Reading a Helical Binder Against a Chloroflexota Regulator, One Mutant at a Time

Target, a transcriptional regulator from Chloroflexota (possibly one domain of it): MDPEKEEILDLLKFETNRLHRLQGLIQESAPCTNLLNEINALNKALTAIKVDLVKHQMKSSIGVIHGSSDRETTQTELSKIIQLLGITADF
Starting binder, a 66-residue minibinder: SKSIPEKMAETAEEYMDVAEELHKTKNEIAEAGGEEKKELKEEKKELKKEAKELREEAKELYAKSQ

Predicted starting complex, target first:
Amino acid sequence: MDPEKEEILDLLKFETNRLHRLQGLIQESAPCTNLLNEINALNKALTAIKVDLVKHQMKSSIGVIHGSSDRETTQTELSKIIQLLGITADF
Amino acid sequence: SKSIPEKMAETAEEYMDVAEELHKTKNEIAEAGGEEKKELKEEKKELKKEAKELREEAKELYAKSQ
Repeated sequence: MDPEKEEILDLLKFETNRLHRLQGLIQESAPCTNLLNEINALNKALTAIKVDLVKHQMKSSIGVIHGSSDRETTQTELSKIIQLLGITADF
Repeated sequence: SKSIPEKMAETAEEYMDVAEELHKTKNEIAEAGGEEKKELKEEKKELKKEAKELREEAKELYAKSQ
């Protein structure tokens, strides 16, 4: 399995477990600050996953551009890069 | 004499380095206080400016590649 894909799946599994813990905290009537701290941690973790996904795709597109002289292939990857820059502008 | 696609690939690499550092700096700000937090906020501002400049450079290169 691709190590970068496996890392992202592990991060997602960890956050799935966090969501289960959040459900439990709500059922136990945990203090609001405990819930908000967990939600803040979730947001931070999701942003890290987003960065990893973009990095993986950007690295792939860069590799194709370096290894190809075909204009159509190169234009496709340049378009992907521009889309990723737009998606990540709010980082 | 690098081609436009090669220049854009380099710009994208630089952008990802800046974006990763920006993410790290945001996380450090959350844990910092006092003068350290102020310094990190200045670093964040500089990284945001650099990221914006790299995005604009990539857009210009992409337009030339059309």

The modelled site on the target is mostly helical. Its greasy centre includes Val51, Val54, Met58, Ile62, Leu78, Ile81, Ile82 and Leu85. Lys44, Lys55 and Lys59 bring positive charge, and Phe91 sits in a loop. The binder's helix 1 supplies most of the contacts: Met8, Ala9, Ala12 and Met16 lie against the greasy centre, Tyr15 reaches Leu85 and Thr88, and Glu20 pairs with Lys55. Helix 2 adds Arg55, Tyr62 and Ser65.

Structures and binding effects here are all computed; plausible as they may be, none has been measured.

Each mutant is built on the running best, which is the starting binder at first. A mutant replaces it only when its predicted binding is better. Try to answer each problem before reading its solution.

Problem: True or false: Y15F with E20D, both in helix 1, would cost the binder some of its predicted binding to the target.
Solution: True; binding is predicted to be lost, and the starting binder remains the running best. Tyr15 touches Leu85 and Thr88 and hydrogen-bonds to Thr88. Phe15 keeps the touch but has no hydroxyl for the bonds. Asp20 keeps the salt bridge with Lys55 but not the packing, perhaps because it is shorter. The two effects can't be separated here.

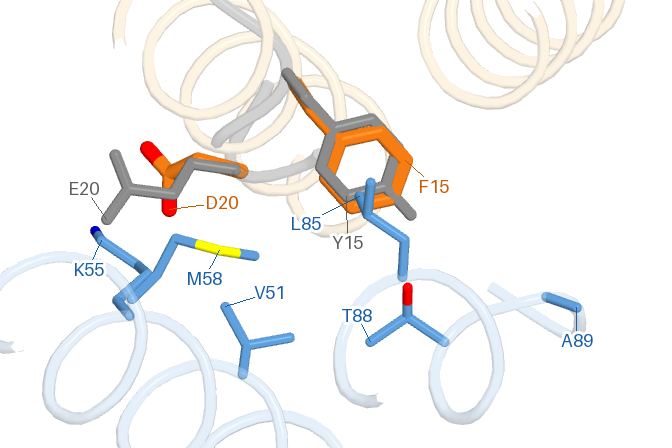
Y15F and E20D near the target's Val51, Lys55, Met58, Leu85, Thr88 and Ala89, with old side chains gray, new ones orange and target residues blue. These views use one predicted model apiece and draw its polar contacts as dashes; the text counts only contacts that most of the models share.

Problem: If the binder carried E20Y in helix 1 and R55Y in helix 2, would its predicted binding get stronger?
Solution: No, it is expected to weaken instead, so neither change is kept. Glu20's salt bridge with Lys55 disappears, and Tyr20 only grazes Val51. Tyr55 still covers Leu85 and Ala89, as Arg55 does, and adds Gly86. The lost charge pair may contribute, but the pairing of changes leaves the cause open.

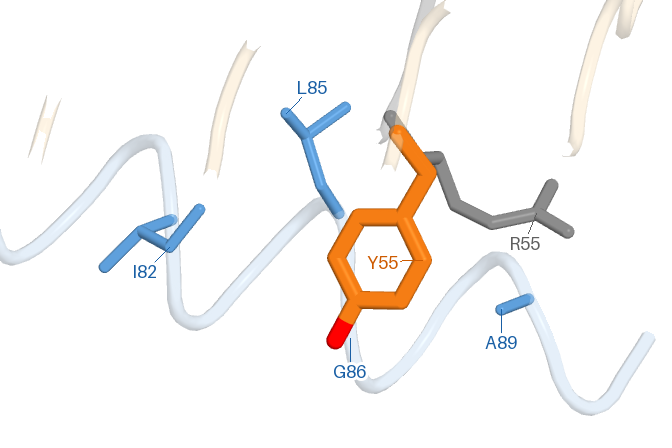
R55Y beside the target's Ile82, Leu85, Gly86 and Ala89.

Problem: Report the expected binding outcome of E13V plus M16D, both in helix 1, relative to the running best.
Solution: Likely impaired, and by a large margin; the running best stands. Val13 still meets Ile62, as Glu13 does. Met16 rests against Val54, Lys55 and Met58, whereas Asp16 keeps only Met58. A small, charged side chain is probably a poor substitute for a long greasy one here, though the mutant doesn't isolate it.

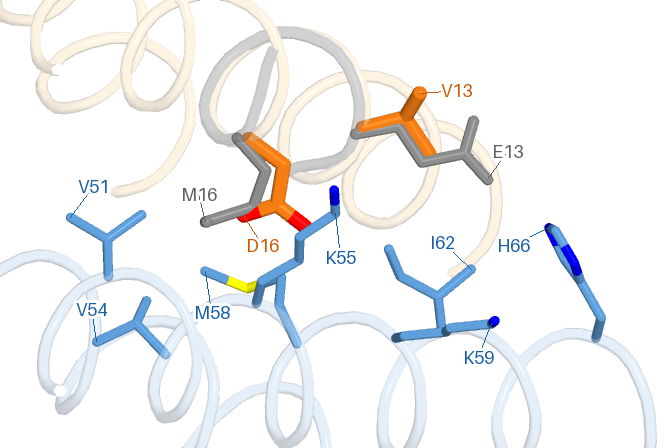
M16D and E13V near the target's Val51, Val54, Lys55, Met58, Lys59, Ile62 and His66.

Problem: True or false: compared with the running best, P5A and E13A in helix 1 change predicted binding very little.
Solution: True, as modelled; with no gain, the running best is unchanged. Pro5 sits against Thr74 and Leu78, and Ala5 keeps only Leu78. Ala13 merely grazes Ile62, where Glu13 lies firmly on it. Both trimmed contacts seem to matter little, perhaps because they are at the edge of the greasy patch.

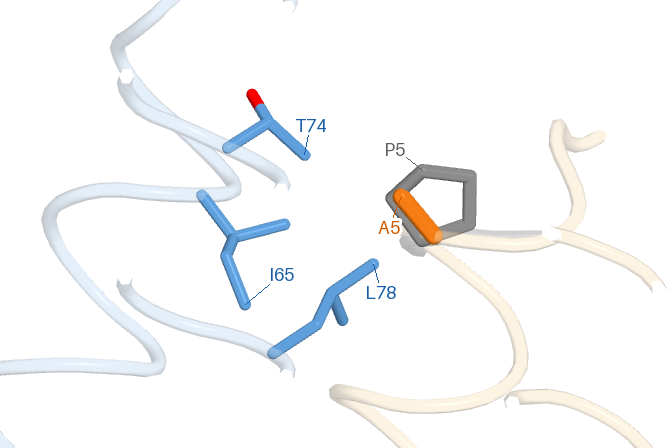
P5A near the target's Ile65, Thr74 and Leu78.

Problem: Which direction does the predicted affinity move with H23Q and A30D, both in helix 1?
Solution: Upward. This mutant becomes the running best, and both changes carry forward. His23 packs against Thr47, Ala48 and Val51, while Gln23 just brushes Thr47 and Val51. Ala30 has no steady partner, but Asp30 meets Lys44 and forms a salt bridge with it. That new pairing of opposite charges is the likelier source of the gain, since position 23 loses contact.

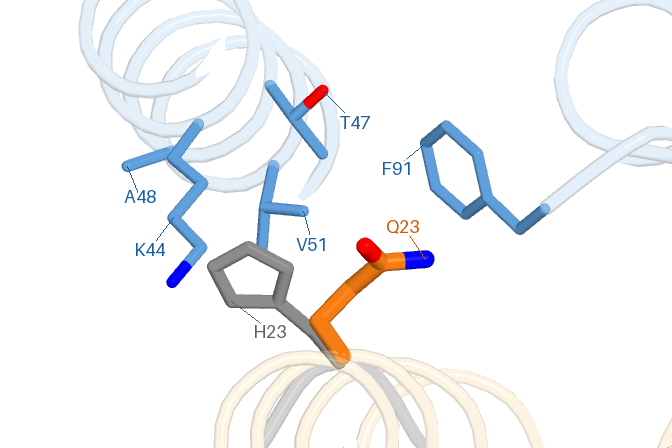
H23Q near the target's Lys44, Thr47, Ala48, Val51 and Phe91.

Problem: For the mutant with A12V, L22M and Q23N, all in helix 1, indicate the direction of any change in predicted binding.
Solution: Downward: binding is expected to deteriorate, and the running best holds. Val12 keeps Met58 and Ile62 but loses Ala12's contact with Ile81. Met22 grazes Phe91 just as Leu22 does, and Asn23 remains a light touch. Contacts from Pro5, Met8 and Tyr15 thin out too. The bulkier Val12 may fit less well, but three changes share the result.

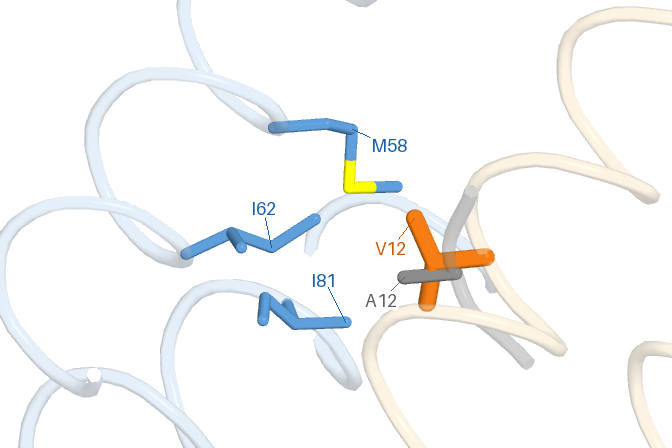
A12V near the target's Met58, Ile62 and Ile81.

Problem: True or false: A9L in helix 1 with Y62N in helix 2 would cost the binder some of its predicted binding.
Solution: True, and the modelled loss is large; the running best stays put. Leu9 holds Ile62 and adds Ile65, yet neighbouring Ala12 loses Ile62 and Ile81. Tyr62 covers Leu78, Ser79 and Ile82, while Asn62 reaches only Ile82. Crowding at 9 and the loss of an aromatic ring at 62 are both reasonable suspects.

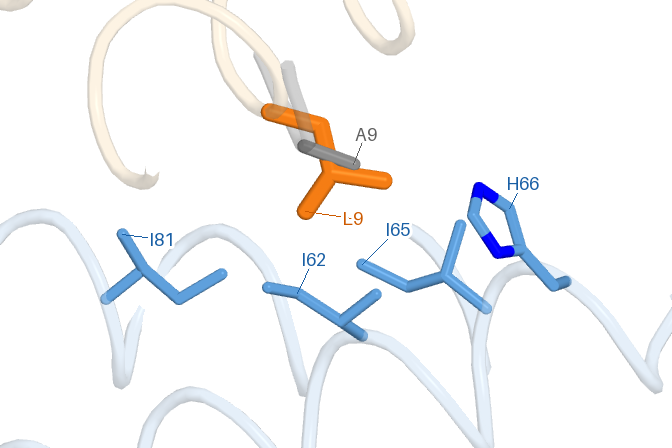
A9L near the target's Ile62, Ile65, His66 and Ile81.

Problem: If the binder carried M16I and A19M in helix 1 and S65T in helix 2, would its predicted binding get stronger?
Solution: Yes, it is expected to, and all three changes join the running best. Ile16 keeps Lys55 and Met58, trading Val54 for Lys59. Ala19 only grazes Phe91, but Met19 settles on Val54 and Thr88. Ser65 makes a backbone hydrogen bond to Gln75; Thr65 makes one to Arg71 and another hydrogen bond to Gln75. The larger greasy surface at 19 may help, but credit belongs to the set.

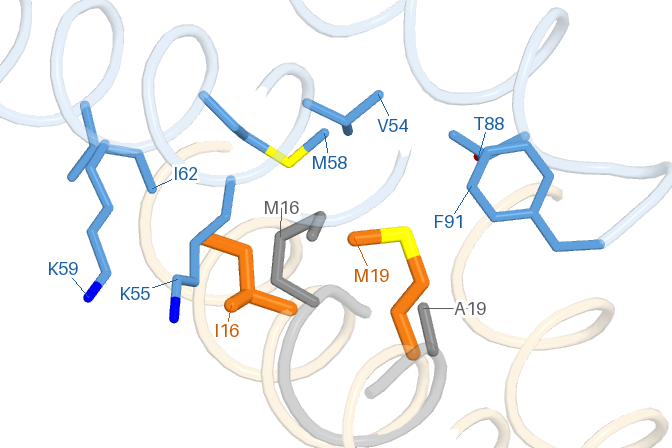
M16I and A19M near the target's Val54, Lys55, Met58, Lys59, Ile62, Thr88 and Phe91.

Problem: Report the expected binding outcome of A9M and A12S, both in helix 1, relative to the running best.
Solution: Likely impaired, so neither is kept. Met9 reaches Ile65 and His66 as well as Ala9's partner, Ile62. Ser12 retains Ile62 but gives up Met58 and Ile81, and Met19 loses Val54 and Thr88. Added bulk at 9 may disturb its surroundings, an inference the pair can't prove.

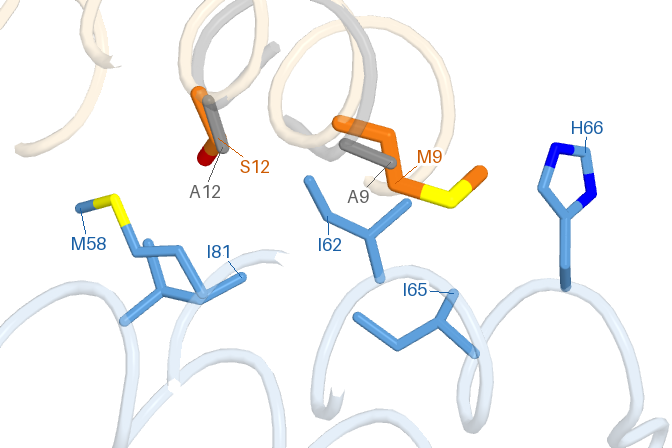
A9M and A12S near the target's Met58, Ile62, Ile65, His66 and Ile81.

Problem: True or false: compared with the running best, E20Q in helix 1 with K38A and R55F in helix 2 changes predicted binding very little.
Solution: False; binding is predicted to deteriorate sharply, and the running best remains. Gln20 loses the salt bridge and only skims Lys55. Position 38 has no steady target contact before or after. Arg55 lies on Leu85 and Ala89; Phe55 lies on Leu85 and Gly86. These modest shifts don't explain so large a drop.

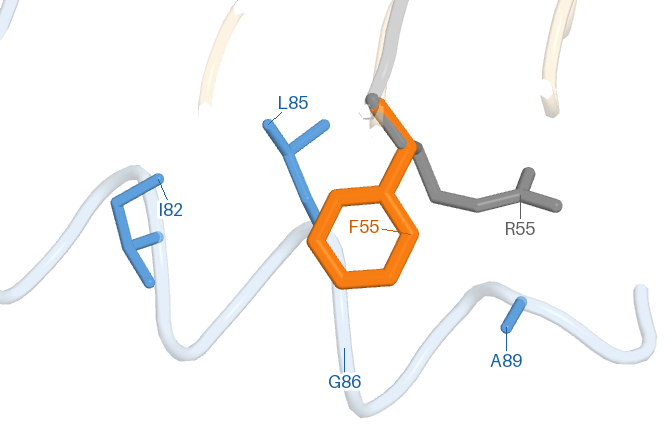
R55F beside the target's Ile82, Leu85, Gly86 and Ala89.

Problem: Which direction does the predicted affinity move with M8V and E20Q in helix 1 and K59H in helix 2?
Solution: Nowhere; it is expected to stay put, and so does the running best. Val8 keeps Leu78 but loses Met8's contact with Ile82. Gln20 gives up the salt bridge yet still packs against Lys55. His59 grazes Ile82 just as Lys59 does. Gln20's remaining contact may partly make up for the lost charge.

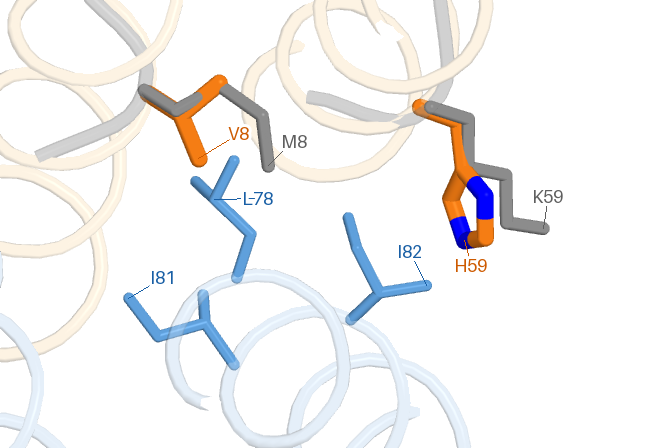
M8V and K59H near the target's Leu78, Ile81 and Ile82.

Problem: For the mutant with M8V and E20Q in helix 1 and R55F in helix 2, indicate the direction of any change in predicted binding.
Solution: Downward, and steeply, so nothing is adopted. Val8 again keeps Leu78 alone, and Gln20 now hydrogen-bonds to Lys55. Phe55 touches Leu85, Gly86, Ala89 and Phe91, more than Arg55 does. Since M8V and E20Q also appear in the preceding, near-neutral mutant, suspicion falls on R55F. The contacts don't show why; loss of the positive charge is one possibility.

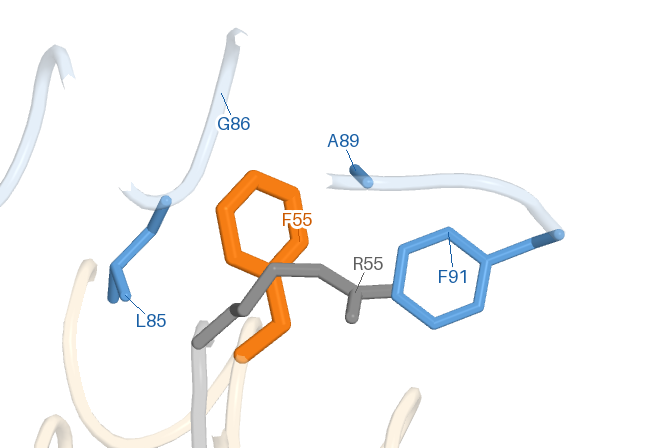
R55F beside the target's Leu85, Gly86, Ala89 and Phe91.

Problem: True or false: M19F, E20K and Q23K, all in helix 1, would cost the binder some of its predicted binding.
Solution: True; a loss is predicted, and the running best is kept. Phe19 holds Met19's partners, Val54 and Thr88, and adds Val51 and Phe91. Lys23 presses on Thr47, Ala48 and Val51, which Gln23 only brushes. Lys20, however, replaces a salt bridge with a like charge near Lys55. That repulsion may outweigh the added contact, though the changes are not separated.

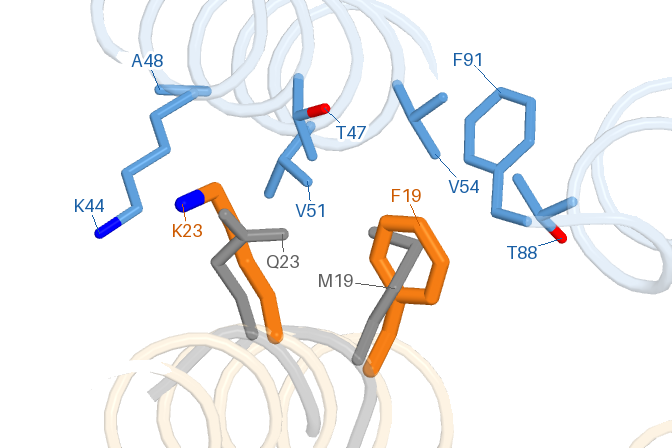
M19F and Q23K near the target's Lys44, Thr47, Ala48, Val51, Val54, Thr88 and Phe91.

Problem: If the binder carried A12S in helix 1 and K59H in helix 2, would its predicted binding get stronger?
Solution: No, it is expected to stay about the same, and the running best is not replaced. Ser12 keeps Ile62 and Ile81 but loses Ala12's contact with Met58. His59 sits more firmly on Ile82 than Lys59 does. Serine is nearly as small as alanine, which may be why position 12 accepts it.

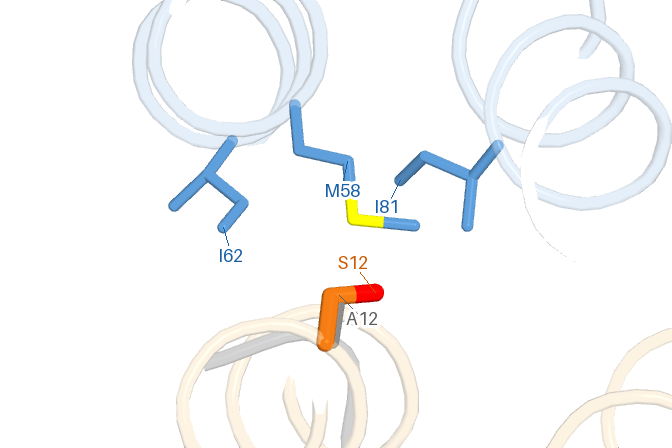
A12S near the target's Met58, Ile62 and Ile81.

Problem: Report the expected binding outcome of Y15F, K26E and N27S, all in helix 1, relative to the running best.
Solution: Likely comparable, so the running best carries on. Phe15 keeps Met58, Leu85 and Thr88 but loses the hydrogen bond to Thr88. Glu26 drops Lys26's side-chain bond to the backbone of Phe91, and Ser27 drops Asn27's contact with Lys44. Arg55 gains hydrogen bonds to the backbones of Leu85 and Thr88, which may compensate.

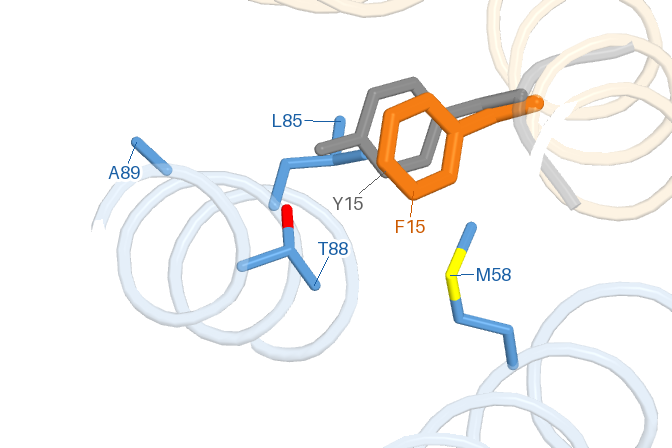
Y15F near the target's Met58, Leu85, Thr88 and Ala89.

Problem: True or false: compared with the running best, K26N in helix 1 with K48S and R55S in helix 2 changes predicted binding very little.
Solution: False; binding is predicted to deteriorate greatly, and the changes are dropped. Asn26 only grazes Phe91, without Lys26's hydrogen bond. Position 48 has no steady contact either way. Ser55 skims Leu85 and loses Ala89, probably because it is much shorter than arginine. Position 55 is the leading suspect, not a proven cause.

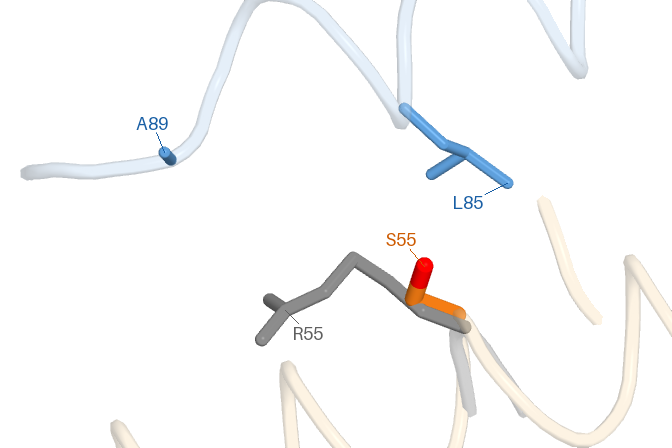
R55S beside the target's Leu85 and Ala89.

Problem: Which direction does the predicted affinity move with A9G and E13L in helix 1 and Y62W in helix 2?
Solution: Nowhere; it is expected to hold level, leaving the running best in place. Gly9 only grazes Ile62, while Leu13 holds Ile62 and adds Lys59. Trp62 covers Leu78, Ser79 and Ile82, exactly as Tyr62 does. One large aromatic apparently stands in for another, even as Ala12 loses its contacts nearby.

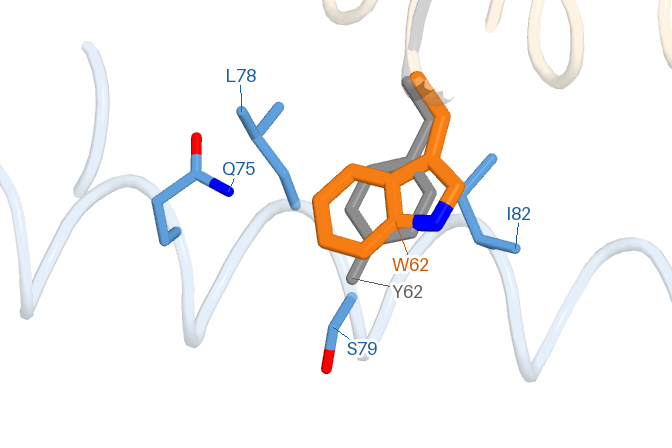
Y62W near the target's Gln75, Leu78, Ser79 and Ile82.

Problem: For the mutant with A9E and I16L in helix 1 and R55E in helix 2, indicate the direction of any change in predicted binding.
Solution: Downward, by a large margin; the running best survives. Glu9 still meets Ile62. Leu16 rests on Val54, Lys55 and Met58, whereas Ile16 takes Lys59 rather than Val54. Glu55 keeps Leu85 but loses Ala89, and reverses arginine's charge. That reversal may weigh heavily, though Glu9 also puts a charge beside greasy residues.

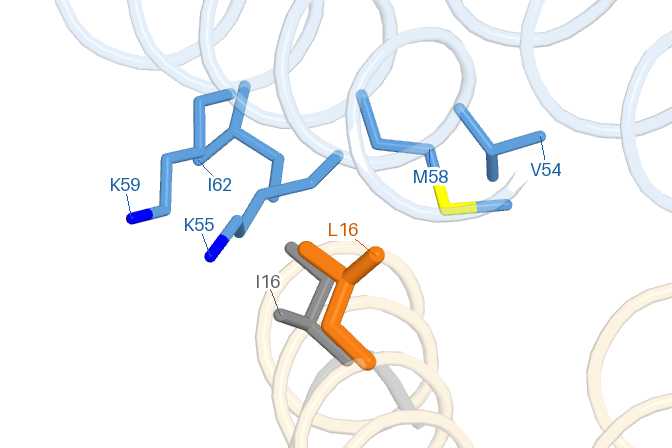
I16L near the target's Val54, Lys55, Met58, Lys59 and Ile62.

Problem: True or false: A9S and N27A, both in helix 1, would cost the binder some of its predicted binding.
Solution: False; binding is expected to be retained, though not improved, so the running best stays. Ser9 keeps Ala9's contact with Ile62, probably because it is still small. Ala27 gives up Asn27's contact with Lys44, apparently at little cost.

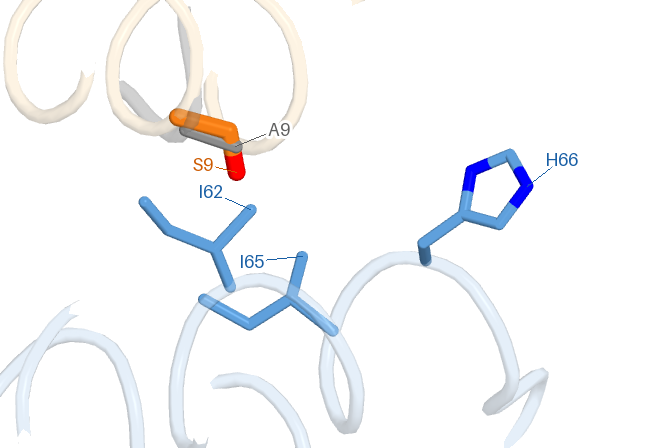
A9S near the target's Ile62, Ile65 and His66.

The overall best is therefore the mutant carrying H23Q, A30D, M16I, A19M and S65T, predicted to bind far better than the starting binder.
Best design: SKSIPEKMAETAEEYIDVMEELQKTKNEIDEAGGEEKKELKEEKKELKKEAKELREEAKELYAKTQ

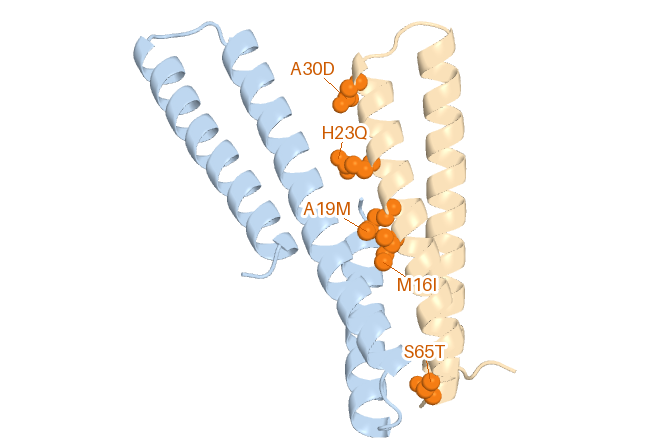
The whole final complex, with the target pale blue, the binder pale orange and the side chains that differ from the start shown as orange spheres.

What does this target want from a binder? The predictions favor a helix 1 that is greasy where it meets the centre of the site and acidic where it meets lysines. Position 16 wants a hydrophobic side chain: isoleucine is in the best design, and the mutant with aspartate falls far. Methionine at 19 arrives with a gain, over Val54 and Thr88. Positions 9 and 12 appear to want small residues. Serine is tolerated at both in near-neutral mutants, and glycine at 9, while every mutant with a larger residue at either position does worse, always alongside other changes.

Asp30 is worth keeping for its salt bridge with Lys44. At 20, glutamate pairs with Lys55, and glutamine can pass in the right company; lysine there is best avoided. In helix 2, Arg55 deserves the most protection. Every mutant that replaces it, with tyrosine, phenylalanine, serine or glutamate, is predicted to do worse, usually much worse, even when contact is kept. Position 62 favors a large aromatic, tyrosine or tryptophan, over asparagine. Thr65 belongs to a winning set, but its own share is unknown.

Other places look more forgiving. Changes at 5, 8, 13, 27 and 59 all occur in mutants predicted to hold level, so these positions offer room to adjust other properties. Tyr15 is less settled, since phenylalanine appears once with a loss and once without. Across the site, the predictions favor matched charge and a good fit over sheer contact: several mutants touch more of the target and still fare worse.